Side-chain changes in a nanobody designed against a tubby-like protein

A binder at this site had to accommodate charged and nonpolar groups side by side. The target, a tubby C-terminal domain-like protein from Bacillaceae, presented aromatic and aliphatic side chains among aspartates, glutamates, lysines and an arginine, spread over strands and loops. Covering the nonpolar surface risked depriving the neighboring charges of water without offering them a partner.

Target sequence: MEDFDYYYEMLVNVNSKTEQVVFNDRLEKMYTLKRFNDNIIDKILAYREPKSCVNILLRDEVGNSQVTVTESWSFKRKFKIKSQAAAKPISAKANPQRFEVRLGRETYSIVKSDDSIRIVYKDNQKVLESRIKRKGLSLNHYIKIYNQEIDTKLAIACLHTFIIAY

Starting nanobody (VHH): QVQLQESGGGLVQAGGSLRLSCAASGTISDFILMGWYRQAPGKERELVAGIRSSGSPVYADSVKGRFTISRDNAKNTVYLQMNSLKPEDTAVYYCAVVVFSGGRSNLPPAYWGQGTQVTVSS

Co-folded model of the target and the binder:
Amino acid sequence: MEDFDYYYEMLVNVNSKTEQVVFNDRLEKMYTLKRFNDNIIDKILAYREPKSCVNILLRDEVGNSQVTVTESWSFKRKFKIKSQAAAKPISAKANPQRFEVRLGRETYSIVKSDDSIRIVYKDNQKVLESRIKRKGLSLNHYIKIYNQEIDTKLAIACLHTFIIAY
Amino acid sequence: QVQLQESGGGLVQAGGSLRLSCAASGTISDFILMGWYRQAPGKERELVAGIRSSGSPVYADSVKGRFTISRDNAKNTVYLQMNSLKPEDTAVYYCAVVVFSGGRSNLPPAYWGQGTQVTVSS
């Protein structure tokens, strides 16, 4: 029994390249999320280790790319983020408990509270909560916004990346 | 399998009120939203009001403050109280139960009623 501002279903198979539709609280299509392989080496590695080499594309309702998250080749998990809302490169780093994004002077932190809950902080203020419930072969993802001044597209793309990676 | 029966539509003067009812037969185990959509001539079907599985209501901006949705869980019935009606509210109103898609990219599937006409004259 979950309240939400955004909602989407994803398959329990995290390596799936199936496009997921993100709906608002009126169930209008807002975005799509899709995992992709950046190259053939990433494709092979992701096949063997589905939580590795995570690359995510978020598109708007008409299909225009808005946010692209690509995992960089590094010993620690690092990501490059391209956003239509930002002119400068965005970087992120992650471990099993946190996904941290630096956006100019602002810092967004996604914190794993437990297996089903992620909390997004903007400069230590809670701005968004994500809850995940399993329903058969899908995971139902409920997103509630607590601060309207967030970059929702960036937050959703990064949340999805974090869920797949960990 | 769910069957939905709407009632309460009709003709009303601007500023008036109507109450729509939707009775669901069958078992409703899991749903995203239960409520009302409308379709005016030449327009796409749009959500008017819904109750999410949490019990939280959601309303289209055009009806906030004028319409109230409620649910009687014991009778599997959803009500839409429509106050301060305007000619722009004229449409066929459909009861719907929106369910999980299983990860598909299209609109979530729904069970639909046959619709009830609401006409608001000025």

Residues are numbered sequentially along each chain, without an antibody numbering scheme. All structures and effects described here were computed, and none was confirmed by experiment.

In the starting model, the binder's CDR1 lay against target F4, Y7 and L27 and reached K135. CDR2 met the acidic D3 and D25, the framework met R26, and CDR3 touched Y7, E9, F23 and N140. Each step mutated the best design so far, called the reference, and was compared with it.

Step 1. Here G103I lowered predicted binding. In the reference, this CDR3 glycine formed a backbone hydrogen bond to target E9, whereas the variant could not be placed on the target with confidence. Glycine adopts backbone angles that are difficult for a β-branched residue, so isoleucine may have distorted or crowded the loop. The mutation was dropped.

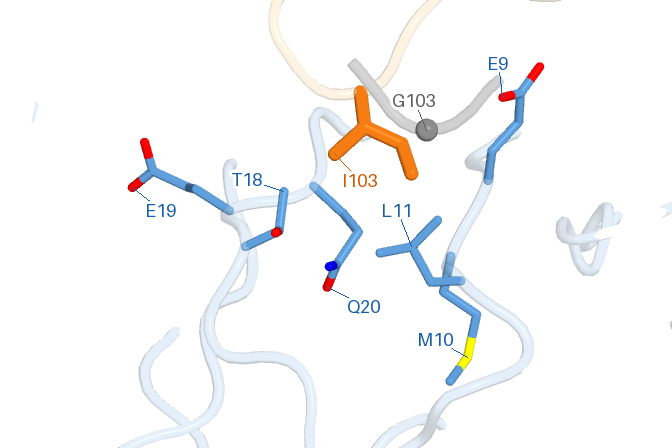
G103I near target E9, L11 and E19, with the old side chain in gray, the new one in orange and target residues in blue. Dashes in these pictures mark polar contacts in a single prediction; the discussion ignores those that don't recur across predictions.

Step 2. The D30N variant was predicted to bind far less tightly than the reference. D30, in CDR1, had formed a salt bridge with target K135, and the asparagine variant had no reliable bound structure. Asparagine keeps nearly the shape of aspartate but lacks its charge, which suggested that the electrostatic attraction mattered in this design. D30 was retained.

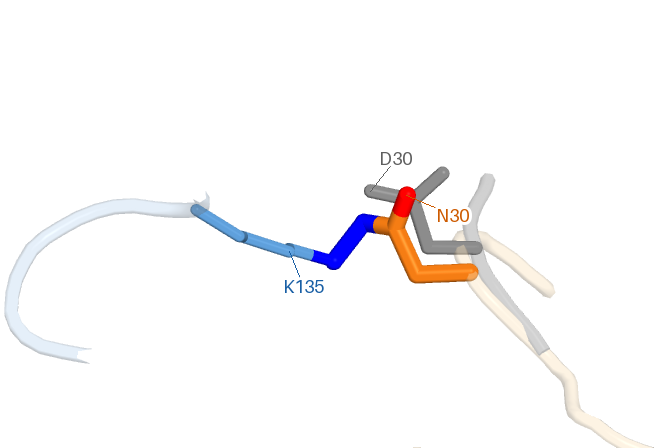
D30N beside target K135.

Step 3. V98I was about neutral for predicted binding. Both valine and isoleucine at this CDR3 position rested against target L27. The nonpolar contact apparently had room for an extra methylene group but gained little from it, and the reference was unchanged.

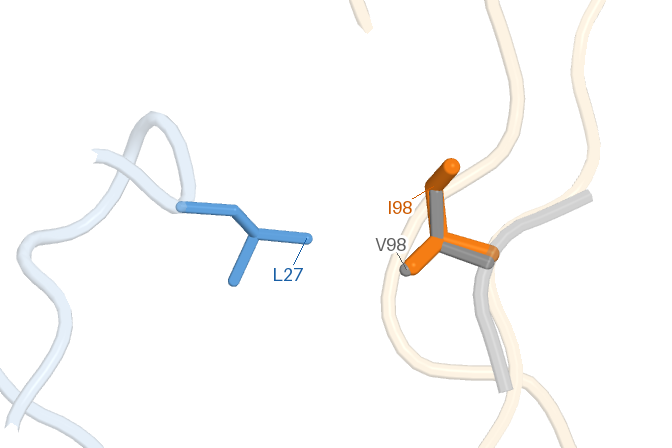
V98I beside target L27.

Step 4. Together, S105I and P108G reduced predicted affinity. In CDR3, S105 had only grazed target V21, while P108 had lain against F23. The variant's placement was uncertain. Glycine would remove both the nonpolar ring and the backbone restraint of proline, and isoleucine would add bulk, but the two effects could not be separated. Neither mutation was kept.

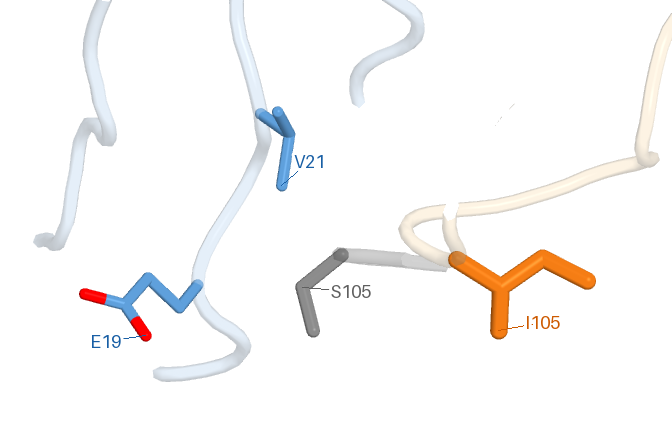
S105I near target E19 and V21.

Step 5. With R52S and R104I, the variant was expected to bind far more weakly than the reference. R52, in CDR2, had made a salt bridge with target D3, donated a hydrogen bond to the backbone of F4 and leaned against that residue. R104, in CDR3, had no persistent partner. No dependable complex emerged. Serine is too short and uncharged to replace R52, making it the likelier cause, although this pair did not isolate it. Both mutations were discarded.

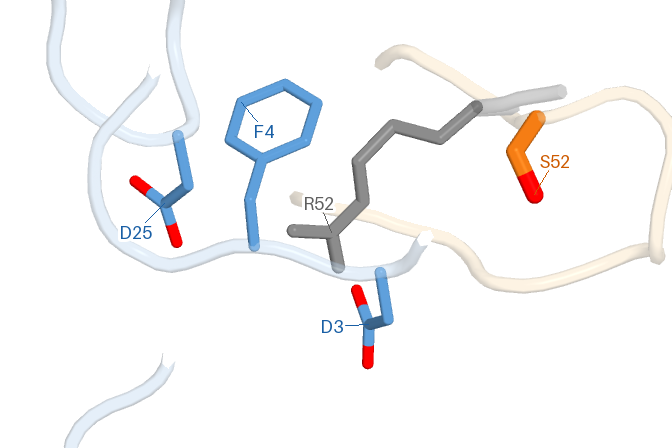
R52S near target D3, F4 and D25, with the variant laid onto the earlier design's pose.

Step 6. Here D30W and R52Y sharply lowered predicted binding. The pair replaced the binder's partners for target K135 and D3 with large, uncharged aromatic groups, and the binding geometry became uncertain. Loss of either salt bridge, or crowding by the rings, could have been responsible. The reference stood.

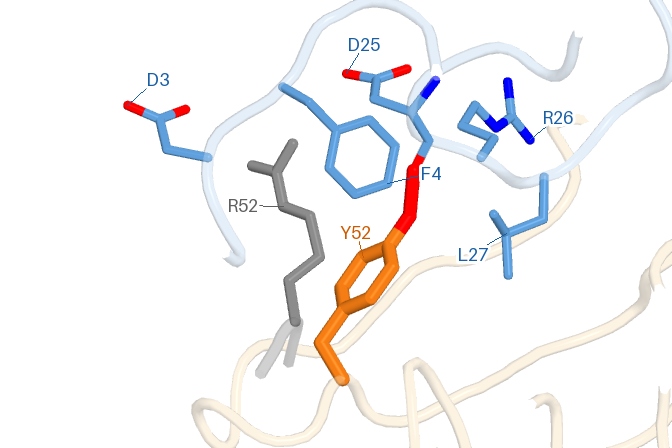
R52Y among target D3, F4, D25, R26 and L27.

Step 7. The R52M variant was computed to bind far less tightly than the reference, and it had no well-defined position on the target. Methionine preserves much of arginine's long, flexible chain, but it can neither pair with target D3 nor donate a side-chain hydrogen bond to the F4 backbone. This single mutation implied that nonpolar contact alone was insufficient at position 52. Arginine was kept.

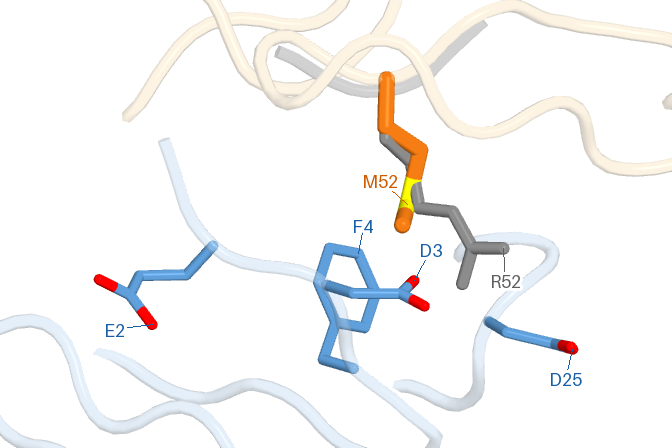
R52M near target E2, D3, F4 and D25, with the variant laid onto the earlier design's pose.

Step 8. I32L was strongly favorable for predicted binding. Before and after the mutation, this CDR1 residue nestled against target F4, Y7 and L27, so the identity of its partners did not explain the gain. Leucine has the same composition as isoleucine but branches one carbon farther from the backbone, which may have suited the nonpolar patch or the loop conformation better. The variant became the reference.

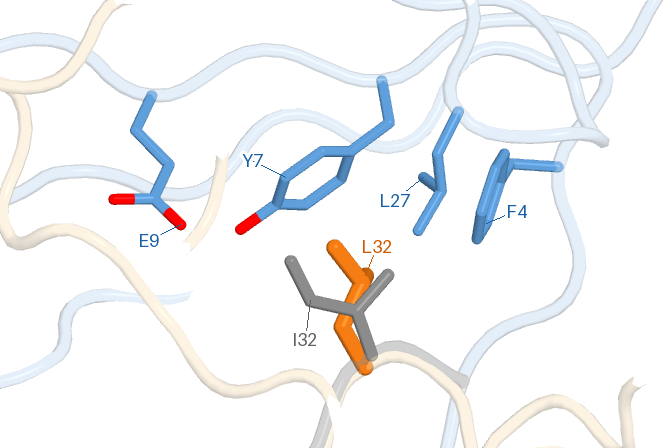
I32L among target F4, Y7, E9 and L27.

Step 9. The V98I and F100P substitutions together enhanced predicted affinity. Position 98 kept its contact with target L27. In the current reference, F100 of CDR3 touched target Y7, E9 and K135, but proline touched only K135. Elsewhere, binder L32 gained contact with target Y142, and binder R52 exchanged its packing against F4 for packing and a salt bridge with D25. The hydrogen bond from binder S56 to D3 and the contact of binder V58 with D25 were lost. A smaller, more rigid residue at 100 may have let the loops settle differently. V98I had been neutral earlier, but F100P was never tested alone, so the gain belonged to the pair. Both were carried forward.

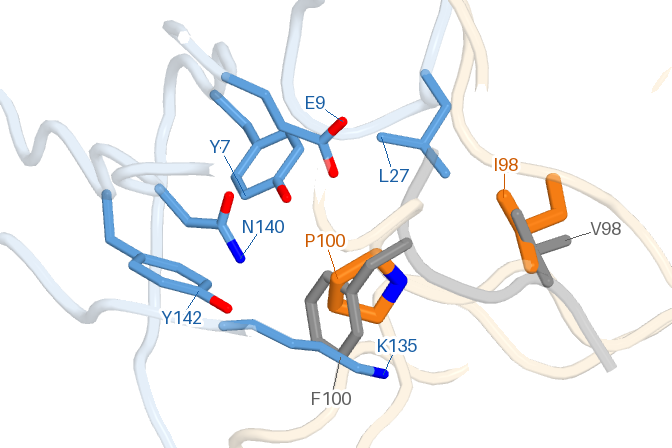
F100P and V98I near target Y7, E9, L27, K135, N140 and Y142.

Step 10. Compared with this reference, the P100H variant was predicted to bind more weakly. Histidine formed a hydrogen bond to target Y142 in place of proline's contact with K135. Binder L32 lost Y142, while binder R52 left D25 and returned to F4, partly undoing the rearrangement of step 9. The new hydrogen bond evidently did not compensate, and the position appeared to prefer compact proline to a larger ring. P100 was retained.

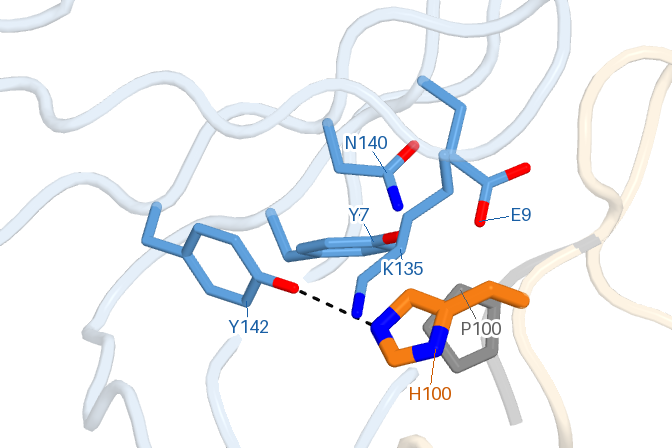
P100H near target Y7, E9, K135, N140 and Y142.

Step 11. Here L33R and S54N greatly lowered predicted binding. L33, in CDR1, had rested on target L27, and S54, in CDR2, had touched and hydrogen-bonded to D3. The variant could not be positioned reliably. Arginine would bring a charge into a nonpolar contact close to target R26, a plausible penalty, though this step could not assign the loss to either mutation. Neither was kept.

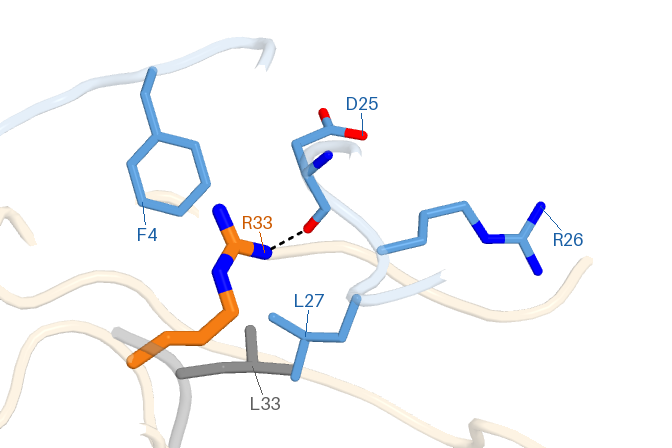
L33R near target F4, D25, R26 and L27.

Step 12. The R52K variant was predicted to bind more tightly than the reference. Lysine preserved the salt bridges with target D3 and D25 and the hydrogen bond to the F4 backbone. It lay against F4 instead of D25 and no longer came close to the like charge of target K144. Binder S56 regained its hydrogen bond to D3, and binder V58 its contact with D25. Meanwhile, binder L32, S53 and L107 lost contact with target L27, M1 and V21, respectively. Given the earlier results with serine, tyrosine and methionine, the position seemed to need a positive charge, with the smaller lysine perhaps fitting better and suffering less repulsion. This variant became the reference.

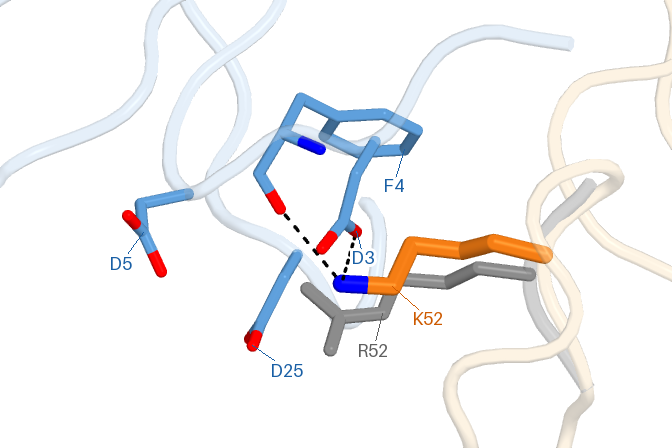
R52K among target D3, F4, D5 and D25.

Step 13. S29D was essentially neutral for predicted binding. Neither serine nor aspartate at this CDR1 position made a lasting contact with the target. The added negative charge, although in the neighborhood of target K135, found no partner, and the mutation was not adopted.

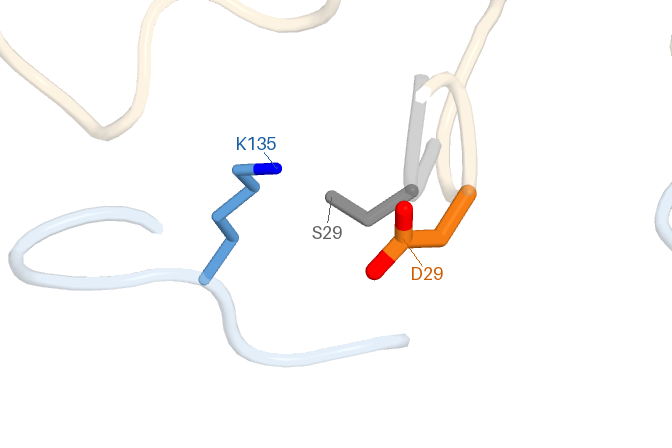
S29D with target K135.

Step 14. The S54N and Y59F substitutions, both in CDR2, left predicted affinity about the same. N54 touched target E2 and D3 but lacked serine's hydrogen bond to D3, and binder S56 lost its own bond to that aspartate. F59 kept the hydrogen bond to target R26, which came from the binder's backbone and needed no hydroxyl. The tolerance of N54 pointed toward L33R as the cause in step 11, although the surrounding sequence differed. The reference was unchanged.

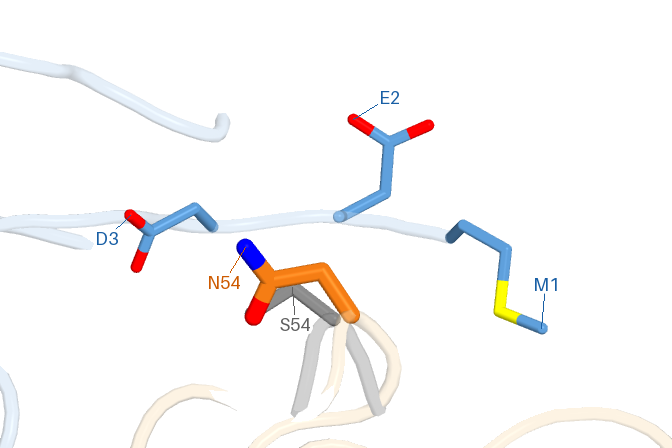
S54N near target M1, E2 and D3.

Step 15. Set against the reference, the L32Y variant was expected to bind far more weakly. Leucine had contacted target Y7 and Y142, whereas the tyrosine variant gave no trustworthy complex. A large, rigid ring with a polar tip probably did not fit a space in which even the isomers leucine and isoleucine had differed greatly. L32 was kept.

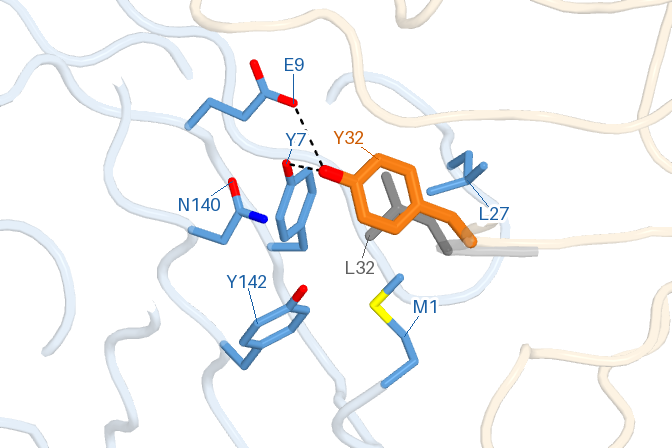
L32Y among target M1, Y7, E9, L27, N140 and Y142.

The best design was therefore that of step 12, carrying I32L, R52K, V98I and F100P. Its interface was modelled with confidence, and its predicted binding was far better than that of the starting nanobody.

Final sequence: QVQLQESGGGLVQAGGSLRLSCAASGTISDFLLMGWYRQAPGKERELVAGIKSSGSPVYADSVKGRFTISRDNAKNTVYLQMNSLKPEDTAVYYCAVIVPSGGRSNLPPAYWGQGTQVTVSS

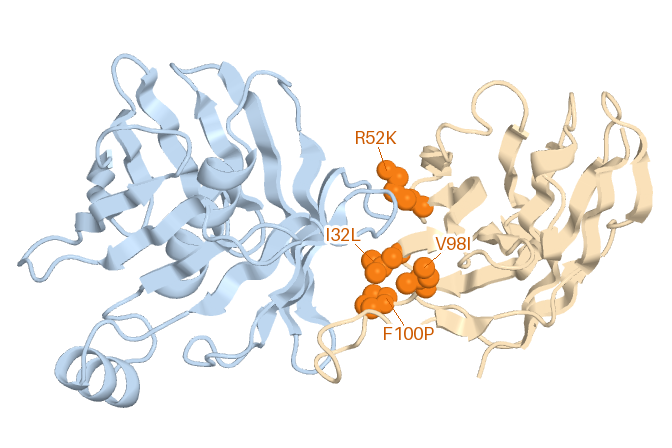
The final complex, with the target in pale blue, the binder in pale orange and the side chains that differ from the start as orange spheres.

For this target, the predictions favored closely fitted aliphatic side chains alongside matched charges. Binder position 32 did best with leucine, facing target Y7 and Y142, and position 52 with lysine, which paired with D3 and D25 and reached the F4 backbone. Target L27 was covered by binder L33 and by either valine or isoleucine at 98. Proline was favored at 100, in the company of I98. Aspartate was preferred to asparagine at 30, although its salt bridge to K135 was not among the final contacts.

The remaining interface supported this core in the model. Binder S54 and S56 hydrogen-bonded to target D3, S101 to E9, and the G102 backbone to that of L137. Binder L47, Y59 and D61 engaged R26, while L107 and P108 covered F23. Positions 29, 54 and 59 tolerated the changes tried without benefit. The predictions argued against removing the charge at 30 or 52, and against tyrosine at 32, histidine at 100 or isoleucine at 103. Arginine at 33 and glycine at 108 were also disfavored, though only as members of paired mutations.